The target, a DUF2642 domain-containing protein from Bacillaceae: MFFCCYRRYVEKIKHLLFSNRFAEFIQENTKKAVEEVVYSDTFKEYVINIIKEFQESPFKEIAEQYIGKEVVIETTAGPLEGVVIFVGDDYLELVESPTSTVLLPFTSIVTIQSA

The starting design, a 73-residue minibinder: NNSSISKFTIRIVIEYKSKEDGEEYYFEFEFDVEVDSDNAHEIVVDYAAAILKSILEALKEDVVHLMIRITKN

Backbone model:
């Protein structure tokens, strides 16, 4: 009982600290990206640098075979199903339904199969 | 004059393994955006792609799983 309450308290504090720091990091970079990306040359430079870093991914050529096709993608956190509509240098876009689109980096892909 | 405003929910799932303590951490973030544009979906997708690339650059090989889901409301 005491050990269980102490452990829960420690995990709650750790979750709050880590969650808030990561949320602020994501929101800060998101806000900066919106303000700079939409209206500045900084967006182009940032995108180009990211693409260069990931341009050797083996999954790009594999994923390109499936453009326009309904697939089941086994990811590092479970399966996704949908139609591949775009394959970038480091990620793909999957339409799950008329209202849902997923962006998935190749590093999170385990397998891609036709549905 | 109010043209059509499209509303989207962006959900980001991040799992990474910290080199500092060897533990795996899992985070989900969800926020709404409103876009007043005929190309609202493409704008939101480009926005999500920039977020995804920023996270990959920050975490690199430590990423175990990353996904961004855009849901139109």
């Amino acid at each position: 009982m005491f050990f269980c309450c102490y452990r829960r308290y420690v995990e709650k504090i750790k979750h709050l600290l880590f969650s808030n720091r990561f949320a602020e990091f994501i929101q800060e970079n998101t806000k900066k990206a919106v303000e700079e990306v939409v209206y500045s040359d900084t967006f182009k430079e940032y995108v180009i640098n990211i693409i260069k870093e990931f341009q050797e991914s083996p999954f790009k050529e594999i994923a390109e075979q499936y453009i326009g096709k309904e697939v089941v993608i086994e990811t590092t956190a479970g399966p996704l199903e949908g139609v591949v509509i775009f394959v970038g240098d480091d990620y793909l876009e999957l339409v799950e339904s008329p209202t849902s689109t997923v962006l998935l980096p190749f590093t999170s892909i385990v397998t891609i199969q036709s549905a | 004059n109010n043209s059509s405003i499209s509303k989207f929910t962006i959900r980001i799932v991040i799992e990474y393994k910290s080199k500092e303590d060897g533990e795996e951490y899992y985070f989900e973030f969800e926020f709404d955006v409103e876009v007043d544009s005929d190309n609202a979906h493409e704008i939101v997708v480009d926005y999500a792609a920039a977020i995804l690339k920023s996270i990959l650059e920050a975490l690199k090989e430590d990423v175990v799983h990353l996904m961004i889901r855009i849901t139109k409301n």

The site centres on an exposed β-strand edge. The binder's strand 3 pairs with it, with I68, I70 and K72 making backbone hydrogen bonds to target L103, T101 and T99, while binder R69 forms a salt bridge with target E96. Alongside, the binder's helix 1 lays A48, A49, L52 and L56 over a hydrophobic patch that includes target Y91, L103 and P105. All structures and outcomes here are computed, and none has been checked by experiment.

Step 1, K19L+I70V, ranks better than the start and becomes the current lead. In strand 3, V70 keeps the backbone bond to target T101 but gives up isoleucine's contact with target L103. Loop position 19 makes no lasting contact as either residue. The binder also shifts, bringing its E61 against target I51, so the gain can't be assigned to either substitution.

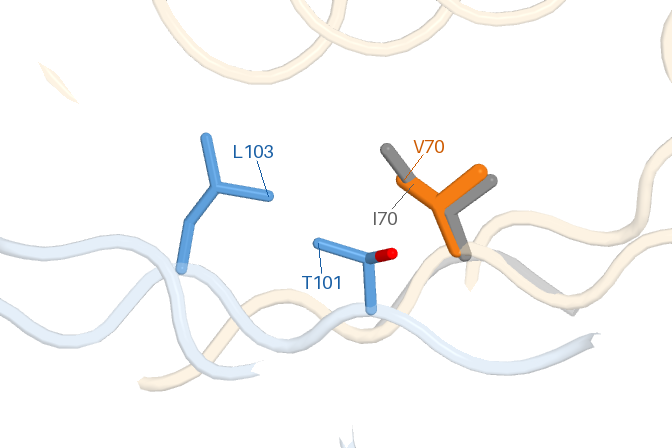
I70V beside target T101 and L103, with the old side chain gray, the new one orange and target residues blue. In every panel, a dashed line is a polar contact in that particular model; the discussion ignores those that don't recur across predictions.

Step 2 is K60Q+M67F, and predicted affinity decreases. Loop residue K60 sits near the like charge of target K44, whereas Q60 meets target Y6 in a different binding arrangement. In strand 3, F67 rests on target V102 as methionine does. Removing a repulsion sounds helpful, but the rearrangement or the rigid ring may outweigh it.

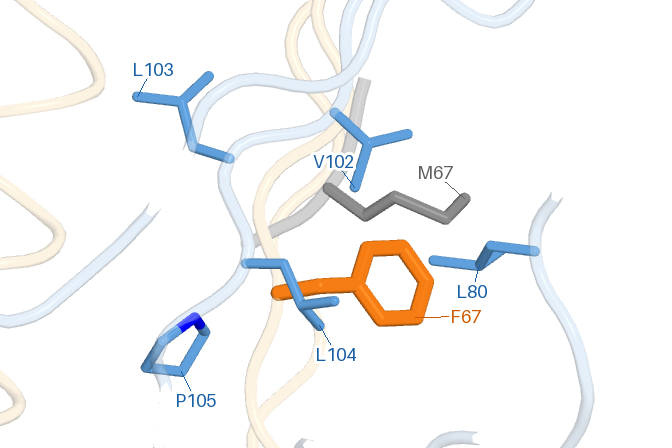
M67F among target L80, V102, L103, L104 and P105.

Step 3, L66N+I68V, is predicted to be deleterious. Both strand 3 positions keep their backbone bonds, to target S108 and L103 respectively, and N66 still touches target P105. As the binder moves, its L52 gains target P105, but its F29 and E61 lose target F22 and I51. A polar amide probably suits the proline ring less than leucine does, though the smaller V68 may contribute.

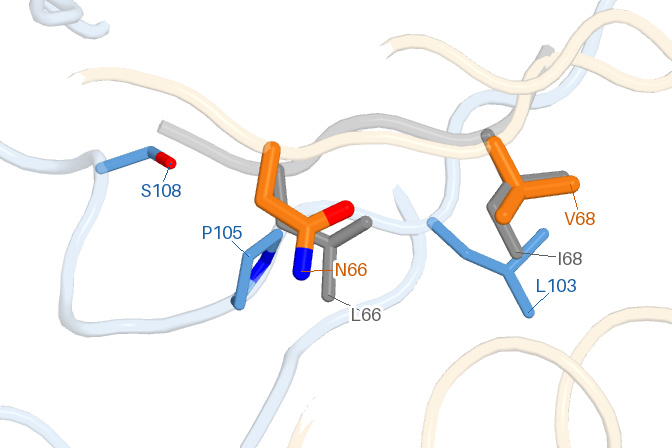
L66N+I68V with target L103, P105 and S108.

With E61P in step 4, predicted affinity increases, and the substitution joins the current lead. The loop glutamate lies against target I51, while proline only grazes target I50 after a shift. These contacts don't explain the gain. Proline may stiffen the loop, or it may help to take a charge away from a hydrophobic surface.

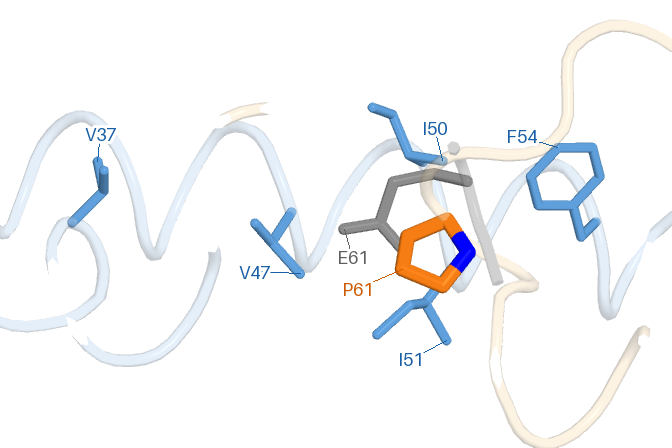
E61P near target V37, V47, I50, I51 and F54.

Step 5, V45P+L66F, ranks far worse. In the current lead, V45 in helix 1 touches target L103, and L66 covers target P105. The variant can't be placed reliably, so its contacts are unknown. Proline lacks the amide hydrogen a helix needs and is a plausible culprit, but the bulkier F66 could also be responsible.

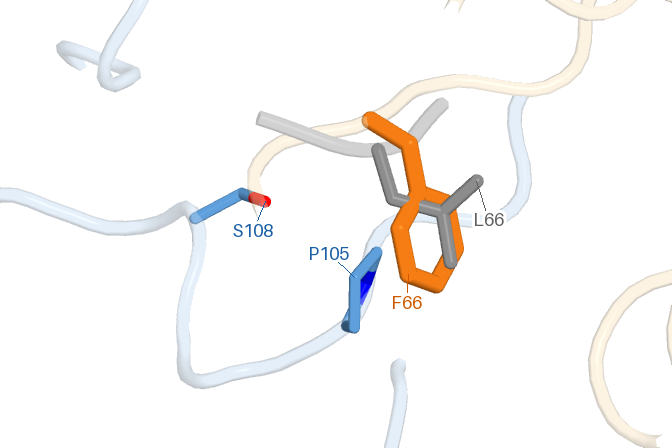
L66F, overlaid on the earlier pose, with target P105 and S108.

Step 6, I51T+L66F, is predicted to diminish binding sharply. F66 retains leucine's contacts with target P105 and S108. In helix 1, binder I51 has no stable partner on the target, whereas T51 reaches target F22 in a shifted pose. Two large losses involving L66F cast suspicion on the ring, although threonine could separately weaken the helix.

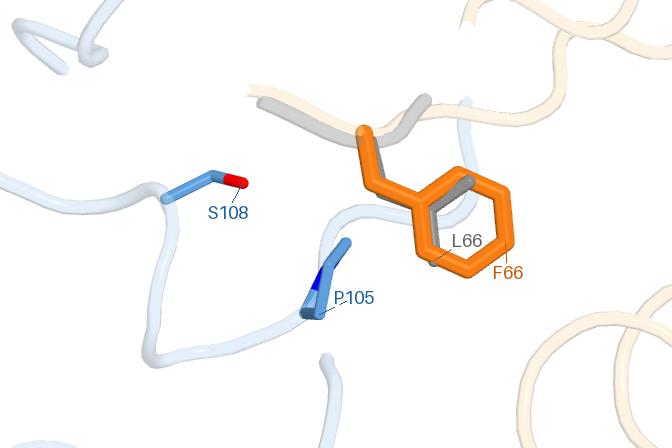
L66F next to target P105 and S108.

Step 7 makes V70S alone, and predicted affinity decreases steeply. Valine's link to target T101 runs through the backbone, which serine could in principle supply, yet no dependable complex emerges. The likely lesson is that strand pairing needs side-chain support: β-branched, hydrophobic valine and isoleucine favor an extended strand much more than serine does.

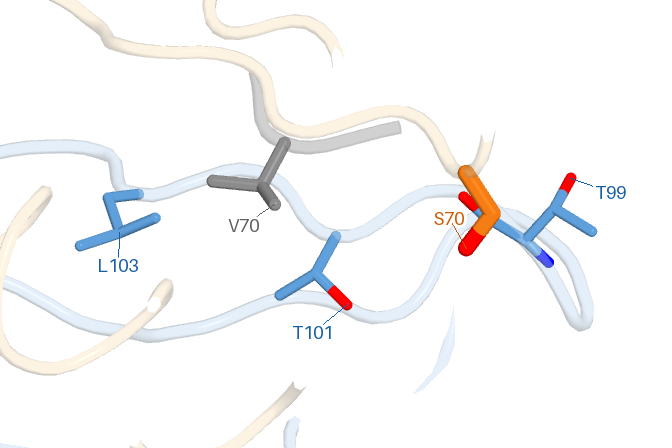
V70S, overlaid on the earlier pose, with target T99, T101 and L103.

Step 8, I10N+F31M, is predicted to be strongly deleterious. In strand 2, position 31 trades target S19 for V38 and Y39. Binder F29 and I51 pick up target V34 and V38, while binder K72 stops packing against target T99. Position 10 in strand 1 has no persistent target contact either way, so any harm from asparagine may come through the binder's own fold.

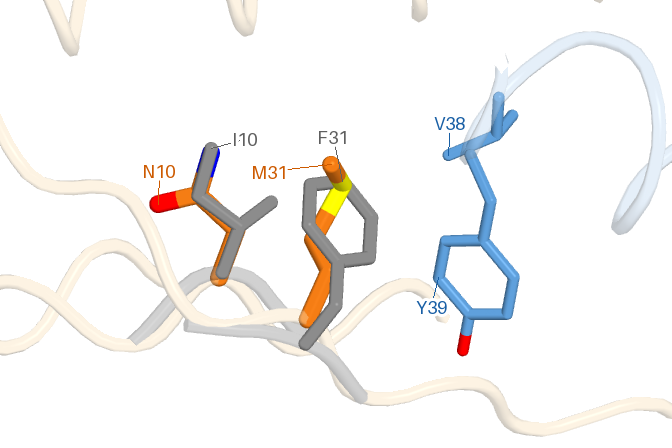
I10N+F31M with target V38 and Y39.

In step 9, L52F+V63I ranks much worse. L52 in helix 1 nestles against target Y91 and L103, while loop residue V63 has no regular partner. The variant yields no trustworthy binding mode. Phenylalanine may be too large for leucine's space, but the pair doesn't isolate that effect.

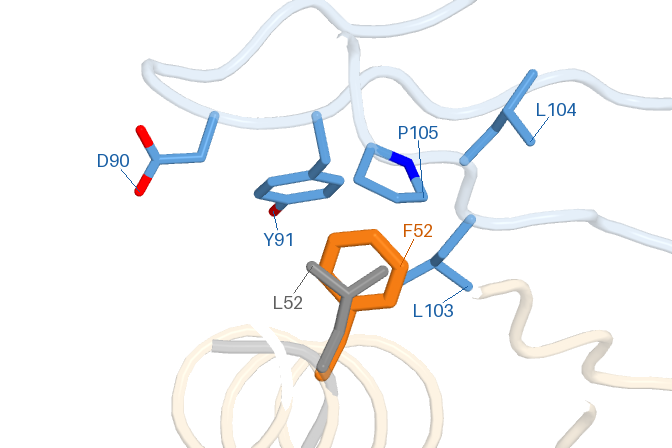
L52F, overlaid on the earlier pose, with target D90, Y91, L103, L104 and P105.

Step 10, F29Y+H41F, is predicted to boost binding, and both substitutions are carried forward. In helix 1, H41's hydrogen bond to target T101 gives way to a phenyl ring lying across target T99, S100 and T101. In strand 2, position 29 moves from target F22 to F18. The shift also brings binder V45 onto target T101, and binder D46 near the like charge of target E93. Broader coverage of the target strand plausibly outweighs that repulsion, though Y29 may share the credit.

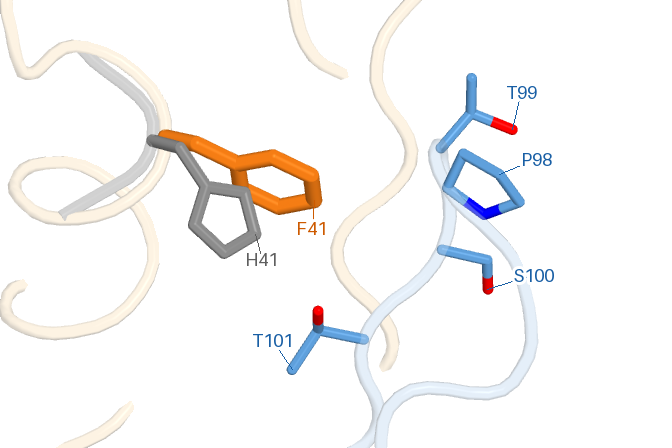
H41F beside target P98, T99, S100 and T101.

Step 11 is V64R, which ranks worse than the current lead. This strand 3 position keeps its backbone hydrogen bond to target T76, and arginine adds no contact as the pose shifts. The contacts offer no clear cause, but valine's preference for strands may matter.

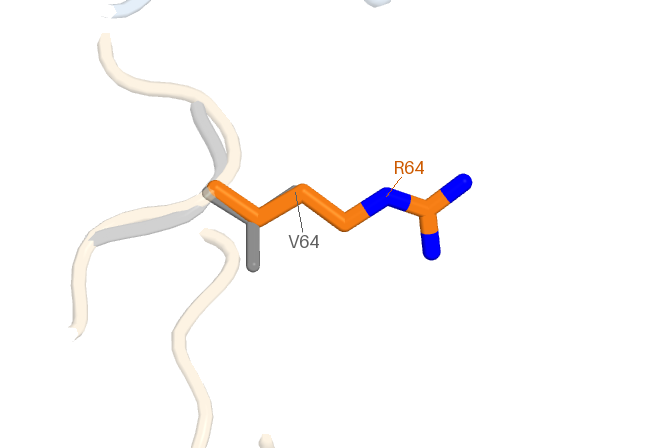
V64R, with no target residue near enough to draw.

With S3G+V64R in step 12, predicted affinity decreases. Loop position 3 has no consistent target contact before or after, and R64 again just preserves the bond to target T76. Given the previous step, arginine could account for the loss, and glycine doesn't rescue it.

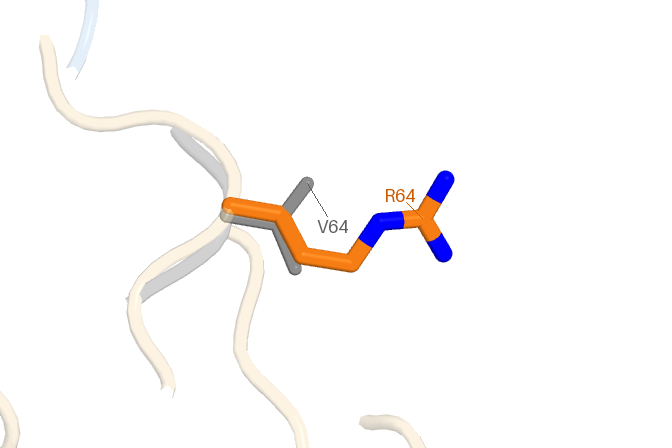
V64R in the double variant, with no target residue within drawing range.

Step 13, M67K, is predicted to be neutral, so the current lead keeps methionine. M67 sits on target V102, whereas lysine only brushes target L80, V102, L103 and L104. Its long, flexible hydrocarbon stem probably stands in for methionine on this nonpolar surface.

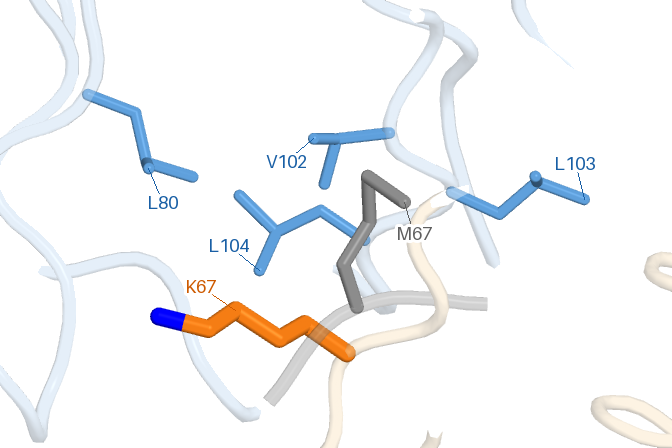
M67K among target L80, V102, L103 and L104.

Step 14, R69H, is predicted to diminish binding greatly. Histidine keeps this strand 3 position against target V102 but loses the salt bridge to target E96. Being shorter and mostly uncharged, it is a poor partner for glutamate, which likely explains the drop. New contacts from binder M67 to target L80 and L104 don't compensate.

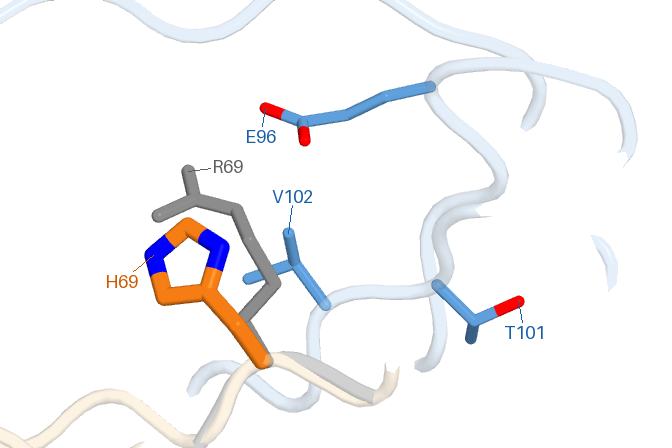
R69H with target E96, T101 and V102.

Step 15, Y47T+R69N, ranks far worse. Y47 in helix 1 hydrogen-bonds to target T30 and leans on T30 and A33, while R69 pairs with target E96. With both shortened, the binder finds no convincing placement. Losing the salt bridge may be enough, so tyrosine's share is uncertain.

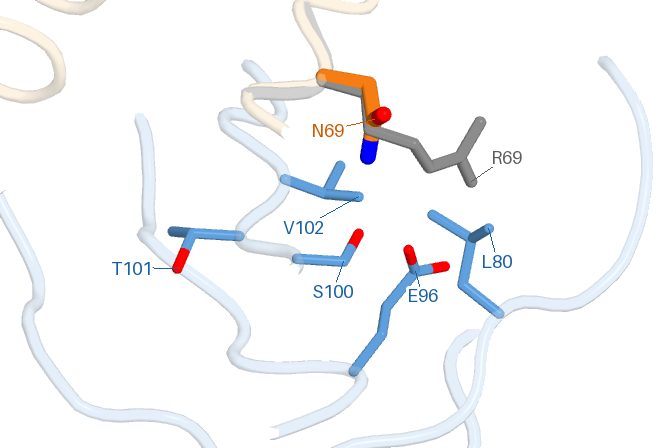
R69N, overlaid on the earlier pose, with target L80, E96, S100, T101 and V102.

Step 16 is F27E+K53L, and predicted affinity decreases substantially. K53 in helix 1 spans target I51 and Y91, while leucine keeps only Y91, and the shift brings binder M67 onto target L80. Position 27 in strand 2 has no sustained target contact in either form. Glutamate there might disrupt the binder's own packing, or lysine's reach may be missed.

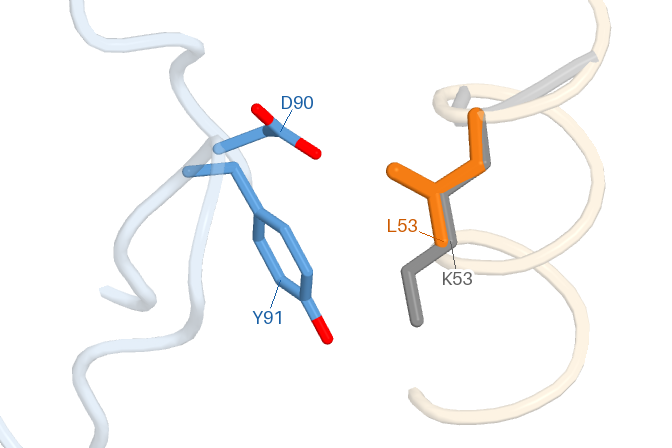
K53L beside target D90 and Y91.

The best design overall comes from step 10. It carries K19L+F29Y+H41F+E61P+I70V and ranks far better than the start, with a confidently predicted interface.

Its sequence: NNSSISKFTIRIVIEYKSLEDGEEYYFEYEFDVEVDSDNAFEIVVDYAAAILKSILEALKPDVVHLMIRVTKN

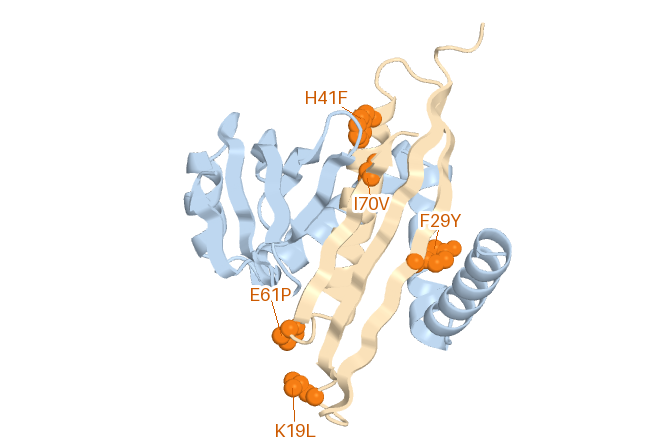
The final complex, with the target pale blue, the binder pale orange and side chains that differ from the start as orange spheres.

The predictions favor a binder that pairs a strand with target T99, T101 and L103 and covers the neighbouring hydrophobic patch with a helix. On the binder's strand, they prefer arginine at 69 to reach target E96, a β-branched hydrophobic residue at 70, and valine over arginine at 64. Position 67 accepts methionine or lysine, and proline is preferred to glutamate at loop position 61. Single substitutions support all of these.

Paired substitutions point, less certainly, to leucine at binder positions 52 and 66 against target Y91, L103 and P105, and to phenylalanine at 41 over target T99 to T101. They also support tyrosine at 29 and 47 toward the target's helices, and lysine at 53. The clearest things to avoid are losing the salt bridge and putting serine at 70. Phenylalanine at 52 or 66, proline within the helix, and polar replacements for binder I10, F27 or I51 also look risky, since each appears only in variants with large predicted losses.